# Shaping a nanobody against a protein adenylyltransferase

The target is a protein adenylyltransferase from Methanomicrobiales, possibly a single domain of it.

Target sequence: MKSRAEILSILKNLKQDLSPRYHIRRLGIFGSVARDAHTPTSDVDILVEFDSPIGGFSFVHLKELLSCALEMEVDLVTPGGLHPLLAETIQSDVVYV

The binder is a nanobody (VHH), with three variable loops, CDR1 to CDR3, on a framework.

Starting sequence: QVQLQESGGGLVQAGGSLRLSCATSTHLSNLNLVAWFRQAPGKEREFVAVLHISDGSADYANSVKNRFTISRDNAKNTVYLQMNSLKPEDTAVYYCAAHLKRTPDQSDDQRTNWGQGTQVTVSS

In silico complex, binder last:
């Protein structure tokens, strides 16, 4: 099981390599990993903000590469994909890389 | 469970070329992607290149862009990393990784699979 610190380190490096291709403005974790409460079977909740729209294929590609690199299932979401009643709480908890 | 076997590593002088191979135990169409990562001594494993199987598109780390090319041979279930203009900084163990597609009857818990790695050493 990867630690919170290892997950953040992998994401930071991937963000640097992929930001020009995918137009990534910000990338961060929330949920159980961000709270350091995750288990070996936990998904990694990742919030991504883009500088410009990307296509659905590119979104799926990014999710799959992140899952591969982390060796964990990734739940990749945008701010617009958050439930409106939970959005402020989740964004306040995000740990950005 | 998918098995991956890297080959093609070795010792090469700076400016030289090598081609790495990642042979998979399954047809490539069963995979979402095949990626290359590398790890130098005392450093964390870092992304190098990825081939997205469904549409054939590729992405590269900034440090290798325009020098490395990822490709495939479907008949051999093999993905290649052509490495040109090699630098001493490219010295590392290179790993291939694959992410499996989920099938309609999928109960497989392990979708990320790694090879054992192949050493690339670039001398100055």
């Amino acid at each position: 099981m990867k630690s919170r610190a290892e997950i953040l380190s992998i994401l930071k490096n991937l963000k640097q390599d992929l930001s020009p291709r995918y137009h990534i403005r910000r990338l961060g974790i929330f949920g159980s990993v961000a709270r350091d409460a995750h288990t070996p079977t936990s998904d990694v909740d990742i919030l991504v903000e883009f500088d410009s729209p990307i296509g659905g294929f590119s979104f799926v590609h990014l999710k799959e590469l992140l899952s591969c690199a982390l060796e964990m299932e990734v739940d990749l979401v945008t701010p617009g994909g958050l439930h409106p009643l939970l959005a402020e709480t989740i964004q306040s908890d995000v740990v950005y890389v | 469970q998918v098995q991956l076997q890297e080959s093609g590593g070795g010792l090469v002088q700076a400016g030289g070329s090598l081609r790495l191979s990642c042979a998979t135990s399954t047809h490539l169409s069963n995979l979402n992607l095949v990626a290359w990562f590398r790890q130098a001594p005392g450093k964390e494993r870092e992304f190098v290149a990825v081939l997205h199987i469904s549409d054939g598109s590729a992405d590269y780390a900034n440090s290798v862009k325009n020098r490395f090319t990822i490709s495939r041979d479907n008949a051999k279930n093999t993905v290649y990393l052509q490495m040109n203009s090699l630098k001493p900084e490219d010295t590392a163990v290179y790993y291939c990784a694959a992410h499996l597609k989920r099938t309609p009857d999928q109960s497989d818990d392990q979708r990320t699979n790694w090879g054992q790695g192949t050493q690339v050493t670039v001398s100055s």

Numbering is sequential along each chain and follows no antibody scheme. The target's site spans two helical stretches, Ser9 to Tyr22 and His61 to Ala69, and a loop carrying Glu71 and Glu73.

All structures and binding outcomes here are computed predictions, not measurements. Each mutant makes one replacement in the parent sequence, meaning the best nanobody so far.

## 1. Asn32→Arg

Asn32, in CDR1, rests against the target's Glu64. With arginine here, the predicted effect is negative. Arg32 only grazes Glu64, and although hydrogen bonds appear elsewhere, the binder's Leu33 and Thr112 lose packing against target Leu65 and Cys68, respectively. Arginine is probably too long to exploit the opposite charge.

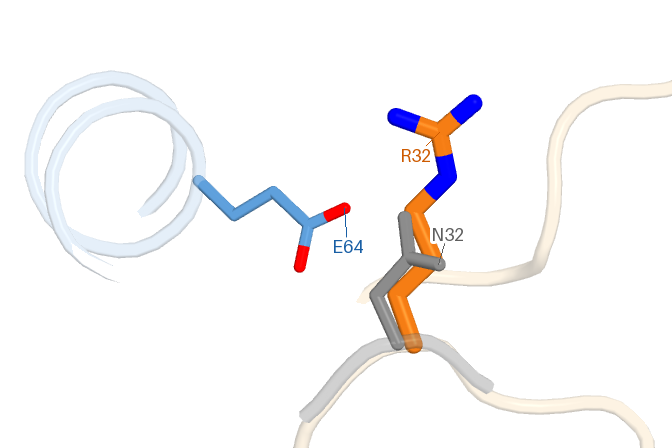
Asn32→Arg beside target Glu64, with the old side chain gray, the new one orange and target residues blue. Here and below, any dashes link polar atoms that lie close in one sampled model; some don't hold up in repeat predictions, and the text doesn't count them.

## 2. Thr112→Tyr

Thr112 of CDR3 lies against the target's Cys68. Tyrosine has a strongly negative predicted effect. It reaches along the target from Ser67 to Glu73 and adds hydrogen bonds, but the nanobody shifts, losing contacts with target Ser9, Leu14 and Tyr22. Accommodating the ring seems to cost more than the local gains repay.

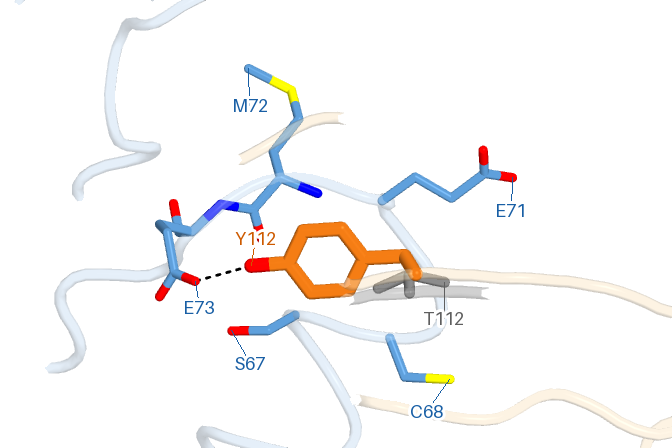
Thr112→Tyr with target Ser67, Cys68, Glu71, Met72 and Glu73.

## 3. Leu33→Phe

Leu33, in CDR1, nestles among the target's Glu64, Leu65 and Cys68. For phenylalanine, the predicted effect is strongly negative. The mutant cannot be placed reliably, so its contacts are unknown. Both residues are hydrophobic, which suggests a problem of size or shape.

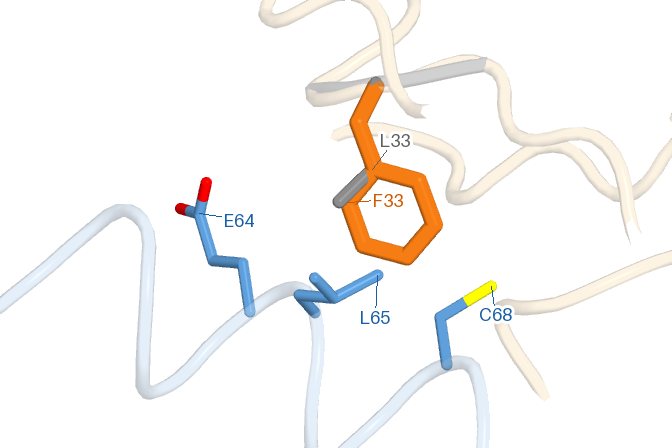
Leu33→Phe overlaid on the parent's pose, with target Glu64, Leu65 and Cys68.

## 4. Thr112→Phe

Phenylalanine now replaces the CDR3 threonine that touches target Cys68. The predicted effect is strongly negative, and no dependable complex emerges. Since both aromatic replacements fare badly, bulk is a likelier cause than tyrosine's hydroxyl group.

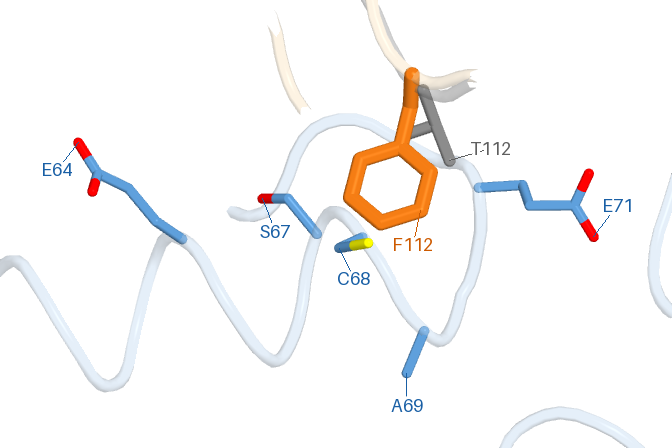
Thr112→Phe overlaid on the parent's pose, near target Ser67, Cys68 and Glu71.

## 5. Arg111→Tyr

Arg111 in CDR3 forms a salt bridge with the target's Glu73. Exchanging it for tyrosine has a large negative predicted effect, leaving the binding arrangement uncertain. A neutral ring presumably cannot stand in for a positive charge beside this acidic loop.

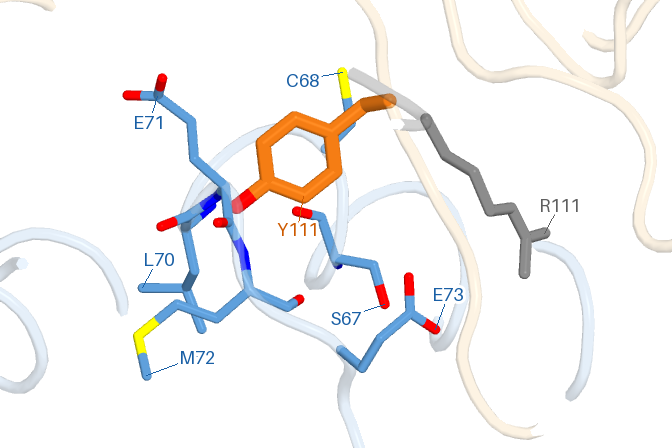
Arg111→Tyr overlaid on the parent's pose, near target Glu71, Met72 and Glu73.

## 6. Arg111→Asn

The same arginine, paired with target Glu73, becomes a small, polar asparagine. Again the predicted effect is strongly negative, with no trustworthy pose. Polarity alone appears insufficient: both replacements sacrifice arginine's charge and flexible reach.

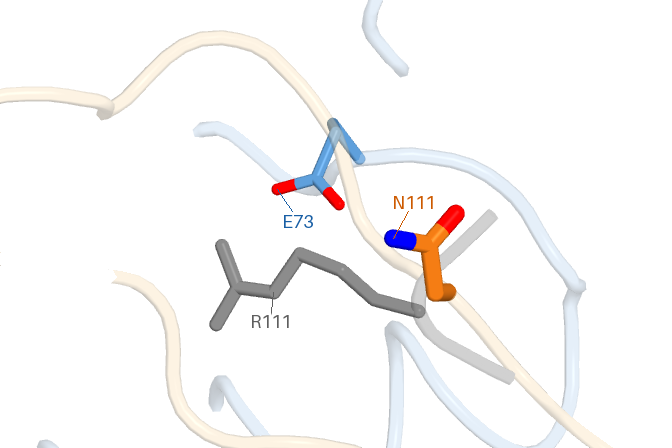
Arg111→Asn overlaid on the parent's pose, with target Glu73.

## 7. Asn32→Asp

Aspartate keeps the shape of CDR1's Asn32, which touches target Glu64, but adds a charge. The predicted effect proves strongly negative, and the nanobody finds no convincing position. Repulsion between neighbouring carboxylates is the likely reason.

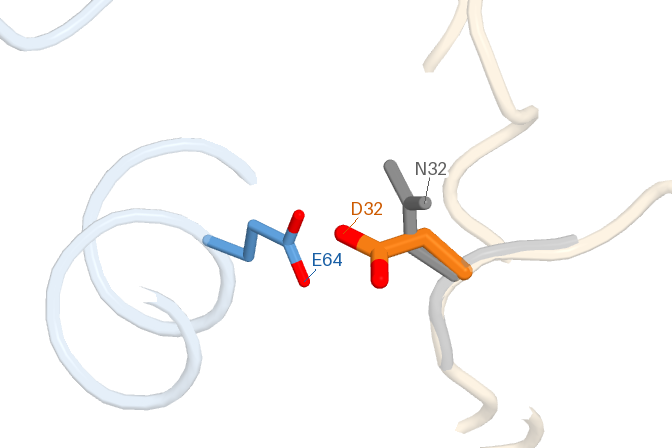
Asn32→Asp overlaid on the parent's pose, with target Glu64.

## 8. His99→Glu

His99, in CDR3, sits against the target's Ser67 and Cys68. Glutamate gives a negative predicted effect. The nanobody docks differently, with Glu99 touching target Phe57 and hydrogen bonding to target His61. An acid may be unwelcome in the original location, near the target's glutamates.

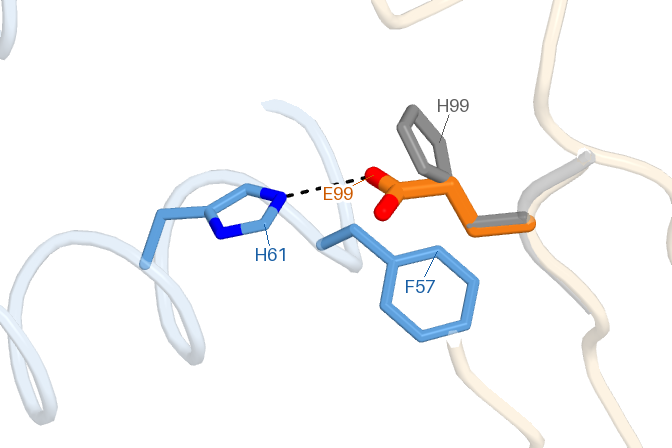
His99→Glu with target Phe57 and His61, the parent overlaid on the new pose.

## 9. Ser54→Ala

Ser54 of CDR2 only brushes the target's His61, and alanine removes its hydroxyl. The predicted effect is about neutral. Ala54 has no lasting contact, and the binder's Asn62 loses its hydrogen bond to the backbone of target Gln16. The hydroxyl seems dispensable, but the replacement is not kept.

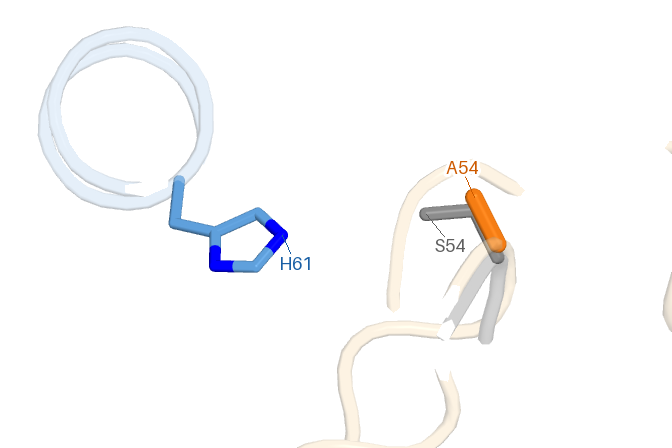
Ser54→Ala with target His61.

## 10. Asp105→Tyr

Asp105 lies in CDR3, without persistent contact with the target. With tyrosine, the predicted effect is positive, and this mutant becomes the parent sequence. Tyr105 has no steady partner either. Elsewhere, the binder's Asp55 settles against target His61, and its Thr112 hydrogen bonds to the backbone of target Cys68. Direct contacts at position 105 do not explain the gain; an altered loop shape or less negative charge facing an acidic site might.

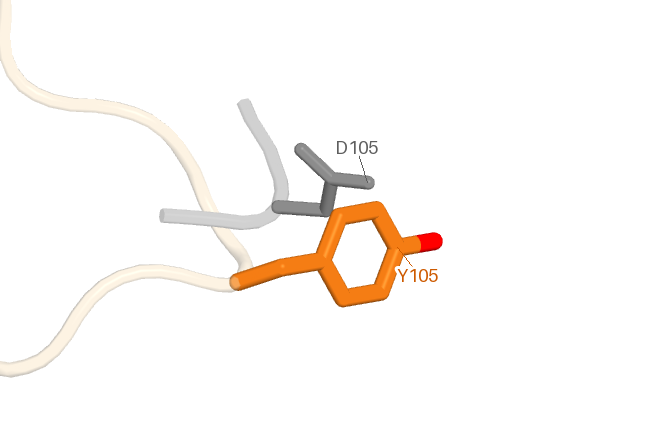
Asp105→Tyr, the parent overlaid on the new pose, with no target residue near enough to draw.

## 11. Asn32→Ser

Serine shortens the CDR1 side chain lying against target Glu64. The predicted effect is positive, so Ser32 joins Tyr105 in the parent sequence. Serine keeps the packing and adds a hydrogen bond to Glu64. The binder's Arg111 also gains a salt bridge to that glutamate, while its Thr112 loses the bond to target Cys68. Set beside arginine and aspartate, serine suggests that a small, uncharged hydrogen bond donor fits best.

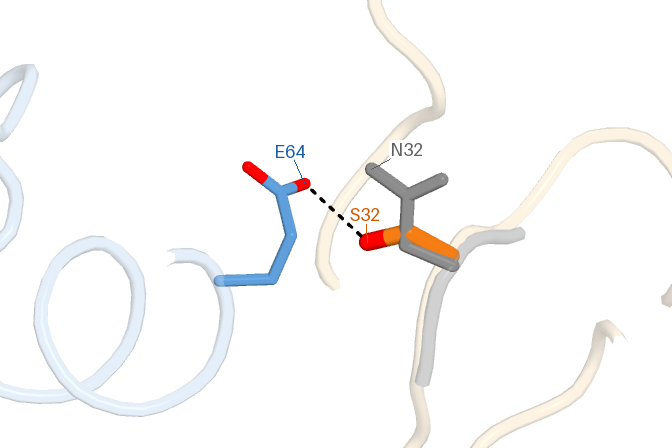
Asn32→Ser with target Glu64.

## 12. Asp59→Glu

Asp59, in CDR2, makes a salt bridge with target Arg21 and both touches and hydrogen bonds to target Tyr22. Lengthening it to glutamate has a strongly negative predicted effect. No reliable pose remains even though the charge is preserved, so these interactions probably depend on precise reach.

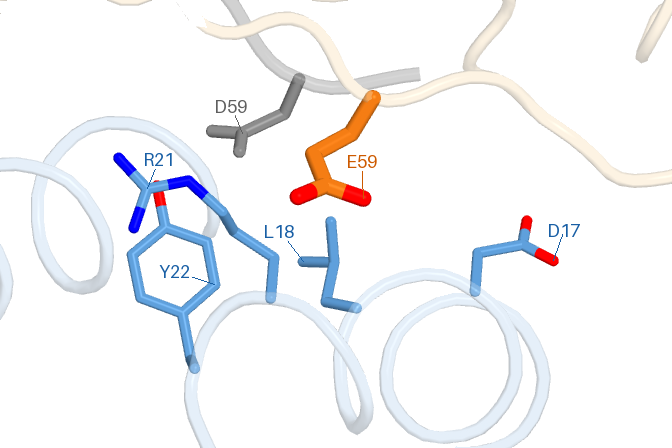
Asp59→Glu with target Asp17, Leu18, Arg21 and Tyr22.

## 13. Asp59→Ser

Serine takes the place of the aspartate that engages target Arg21 and Tyr22. Here too the predicted effect is strongly negative and the complex poorly defined. Serine can hydrogen bond but cannot form a salt bridge. Together, the two mutants suggest that both charge and length matter.

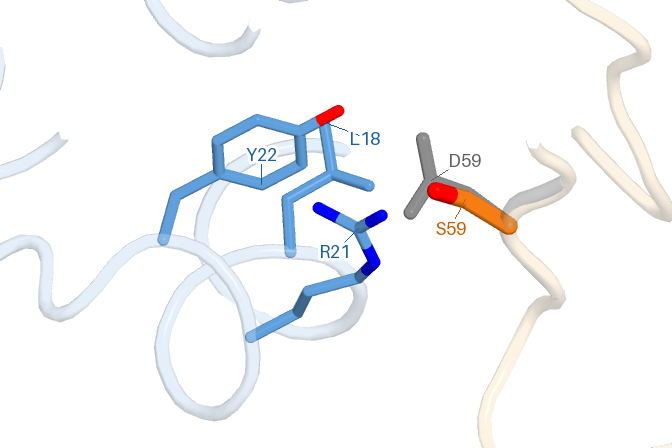
Asp59→Ser overlaid on the parent's pose, with target Leu18, Arg21 and Tyr22.

## 14. Ala58→Asp

Ala58 of CDR2 makes glancing contact with the target's Arg21. For aspartate, the predicted effect is negative. Asp58 scarcely meets the arginine either and forms no salt bridge. The contacts leave this decline unexplained.

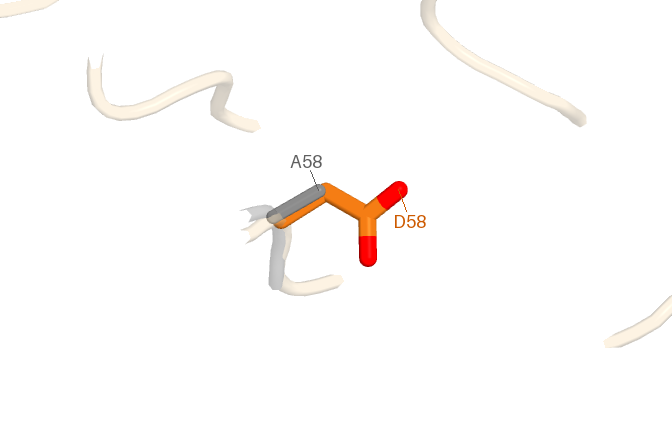
Ala58→Asp, with no target residue near enough to draw.

## 15. Asp55→Ser

In the current parent sequence, CDR2's Asp55 only skims target His61. Serine brings a large negative predicted effect, with no credible docking. So slight a contact hardly accounts for this; the aspartate may instead support the shape of CDR2.

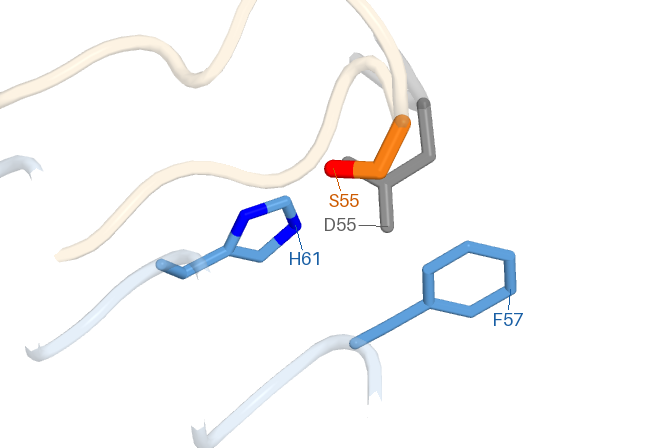
Asp55→Ser overlaid on the parent's pose, with target Phe57 and His61.

## 16. Ala58→Gly

Glycine removes the methyl group of CDR2's Ala58, at the fringe of target Arg21. The predicted effect is essentially neutral, and alanine stays. Gly58 holds no stable contact. The methyl apparently contributes little, so aspartate's penalty probably comes from what it adds.

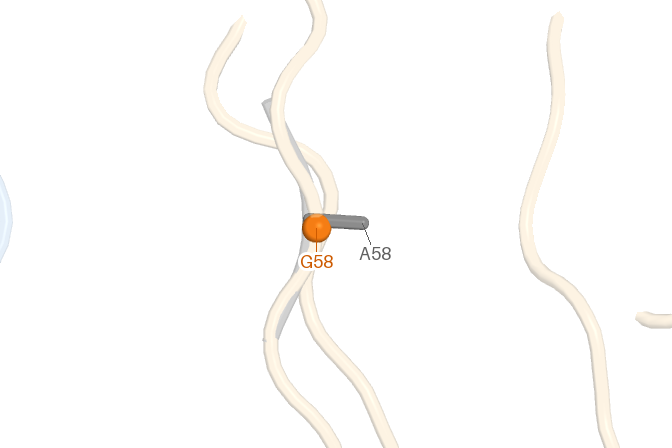
Ala58→Gly, with no target residue near enough to draw.

## 17. His99→Ala

His99 of CDR3 now touches target Glu64, Ser67 and Cys68, and hydrogen bonds to Ser67. When it is trimmed to alanine, the predicted effect is strongly negative. The pose becomes uncertain, plausibly because a methyl group supplies neither the ring's packing nor its hydrogen bond.

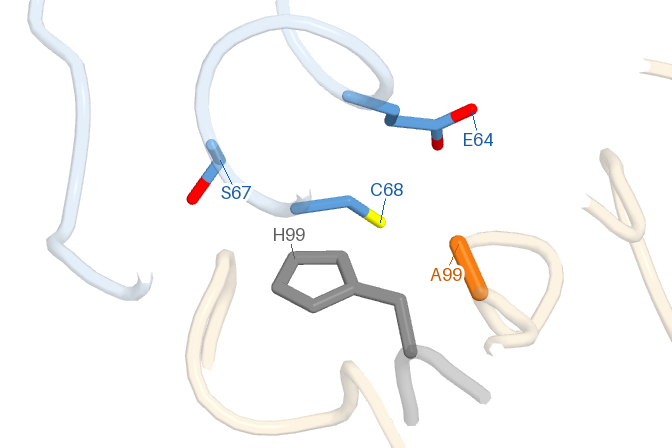
His99→Ala with target Glu64, Ser67 and Cys68.

## What this target wants from a binder

The best design carries Asn32→Ser and Asp105→Tyr, and its predicted binding is far better than that of the starting nanobody, with a confidently modelled interface.

Final sequence: QVQLQESGGGLVQAGGSLRLSCATSTHLSNLSLVAWFRQAPGKEREFVAVLHISDGSADYANSVKNRFTISRDNAKNTVYLQMNSLKPEDTAVYYCAAHLKRTPYQSDDQRTNWGQGTQVTVSS

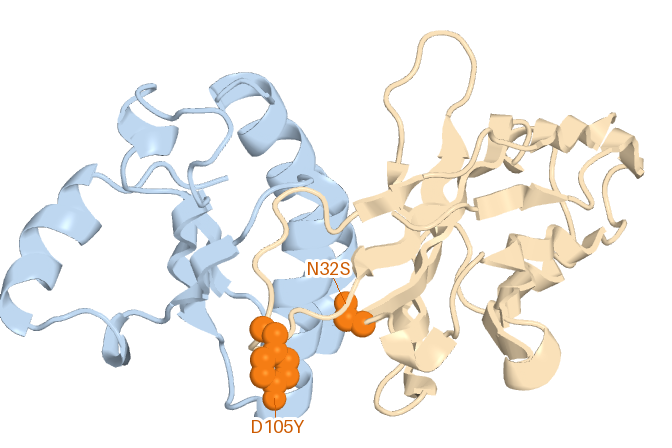
The final complex, with the target pale blue, the binder pale orange and the side chains of Ser32 and Tyr105 as orange spheres.

The predictions favor a closely fitted centre. The binder's Leu33, Phe47 and Val50 cover target Leu65, while its Leu33, His99 and Thr112 surround target Cys68. Around this centre they favor matched polar partners: a small donor at binder position 32 for target Glu64, arginine at 111 for target Glu64 and Glu73, and a short acid at 59 for target Arg21 and Tyr22. The binder's Arg102 and Trp114 also engage the acidic loop, though neither is tested by replacement.

Away from close contact, the predictions prefer tyrosine to aspartate at binder position 105, and aspartate to serine at 55. They disfavor aromatic rings at 33, 111 and 112, new acids at 32, 58 and 99, arginine at 32, a longer acid at 59, and shorter neutral side chains at 59, 99 and 111.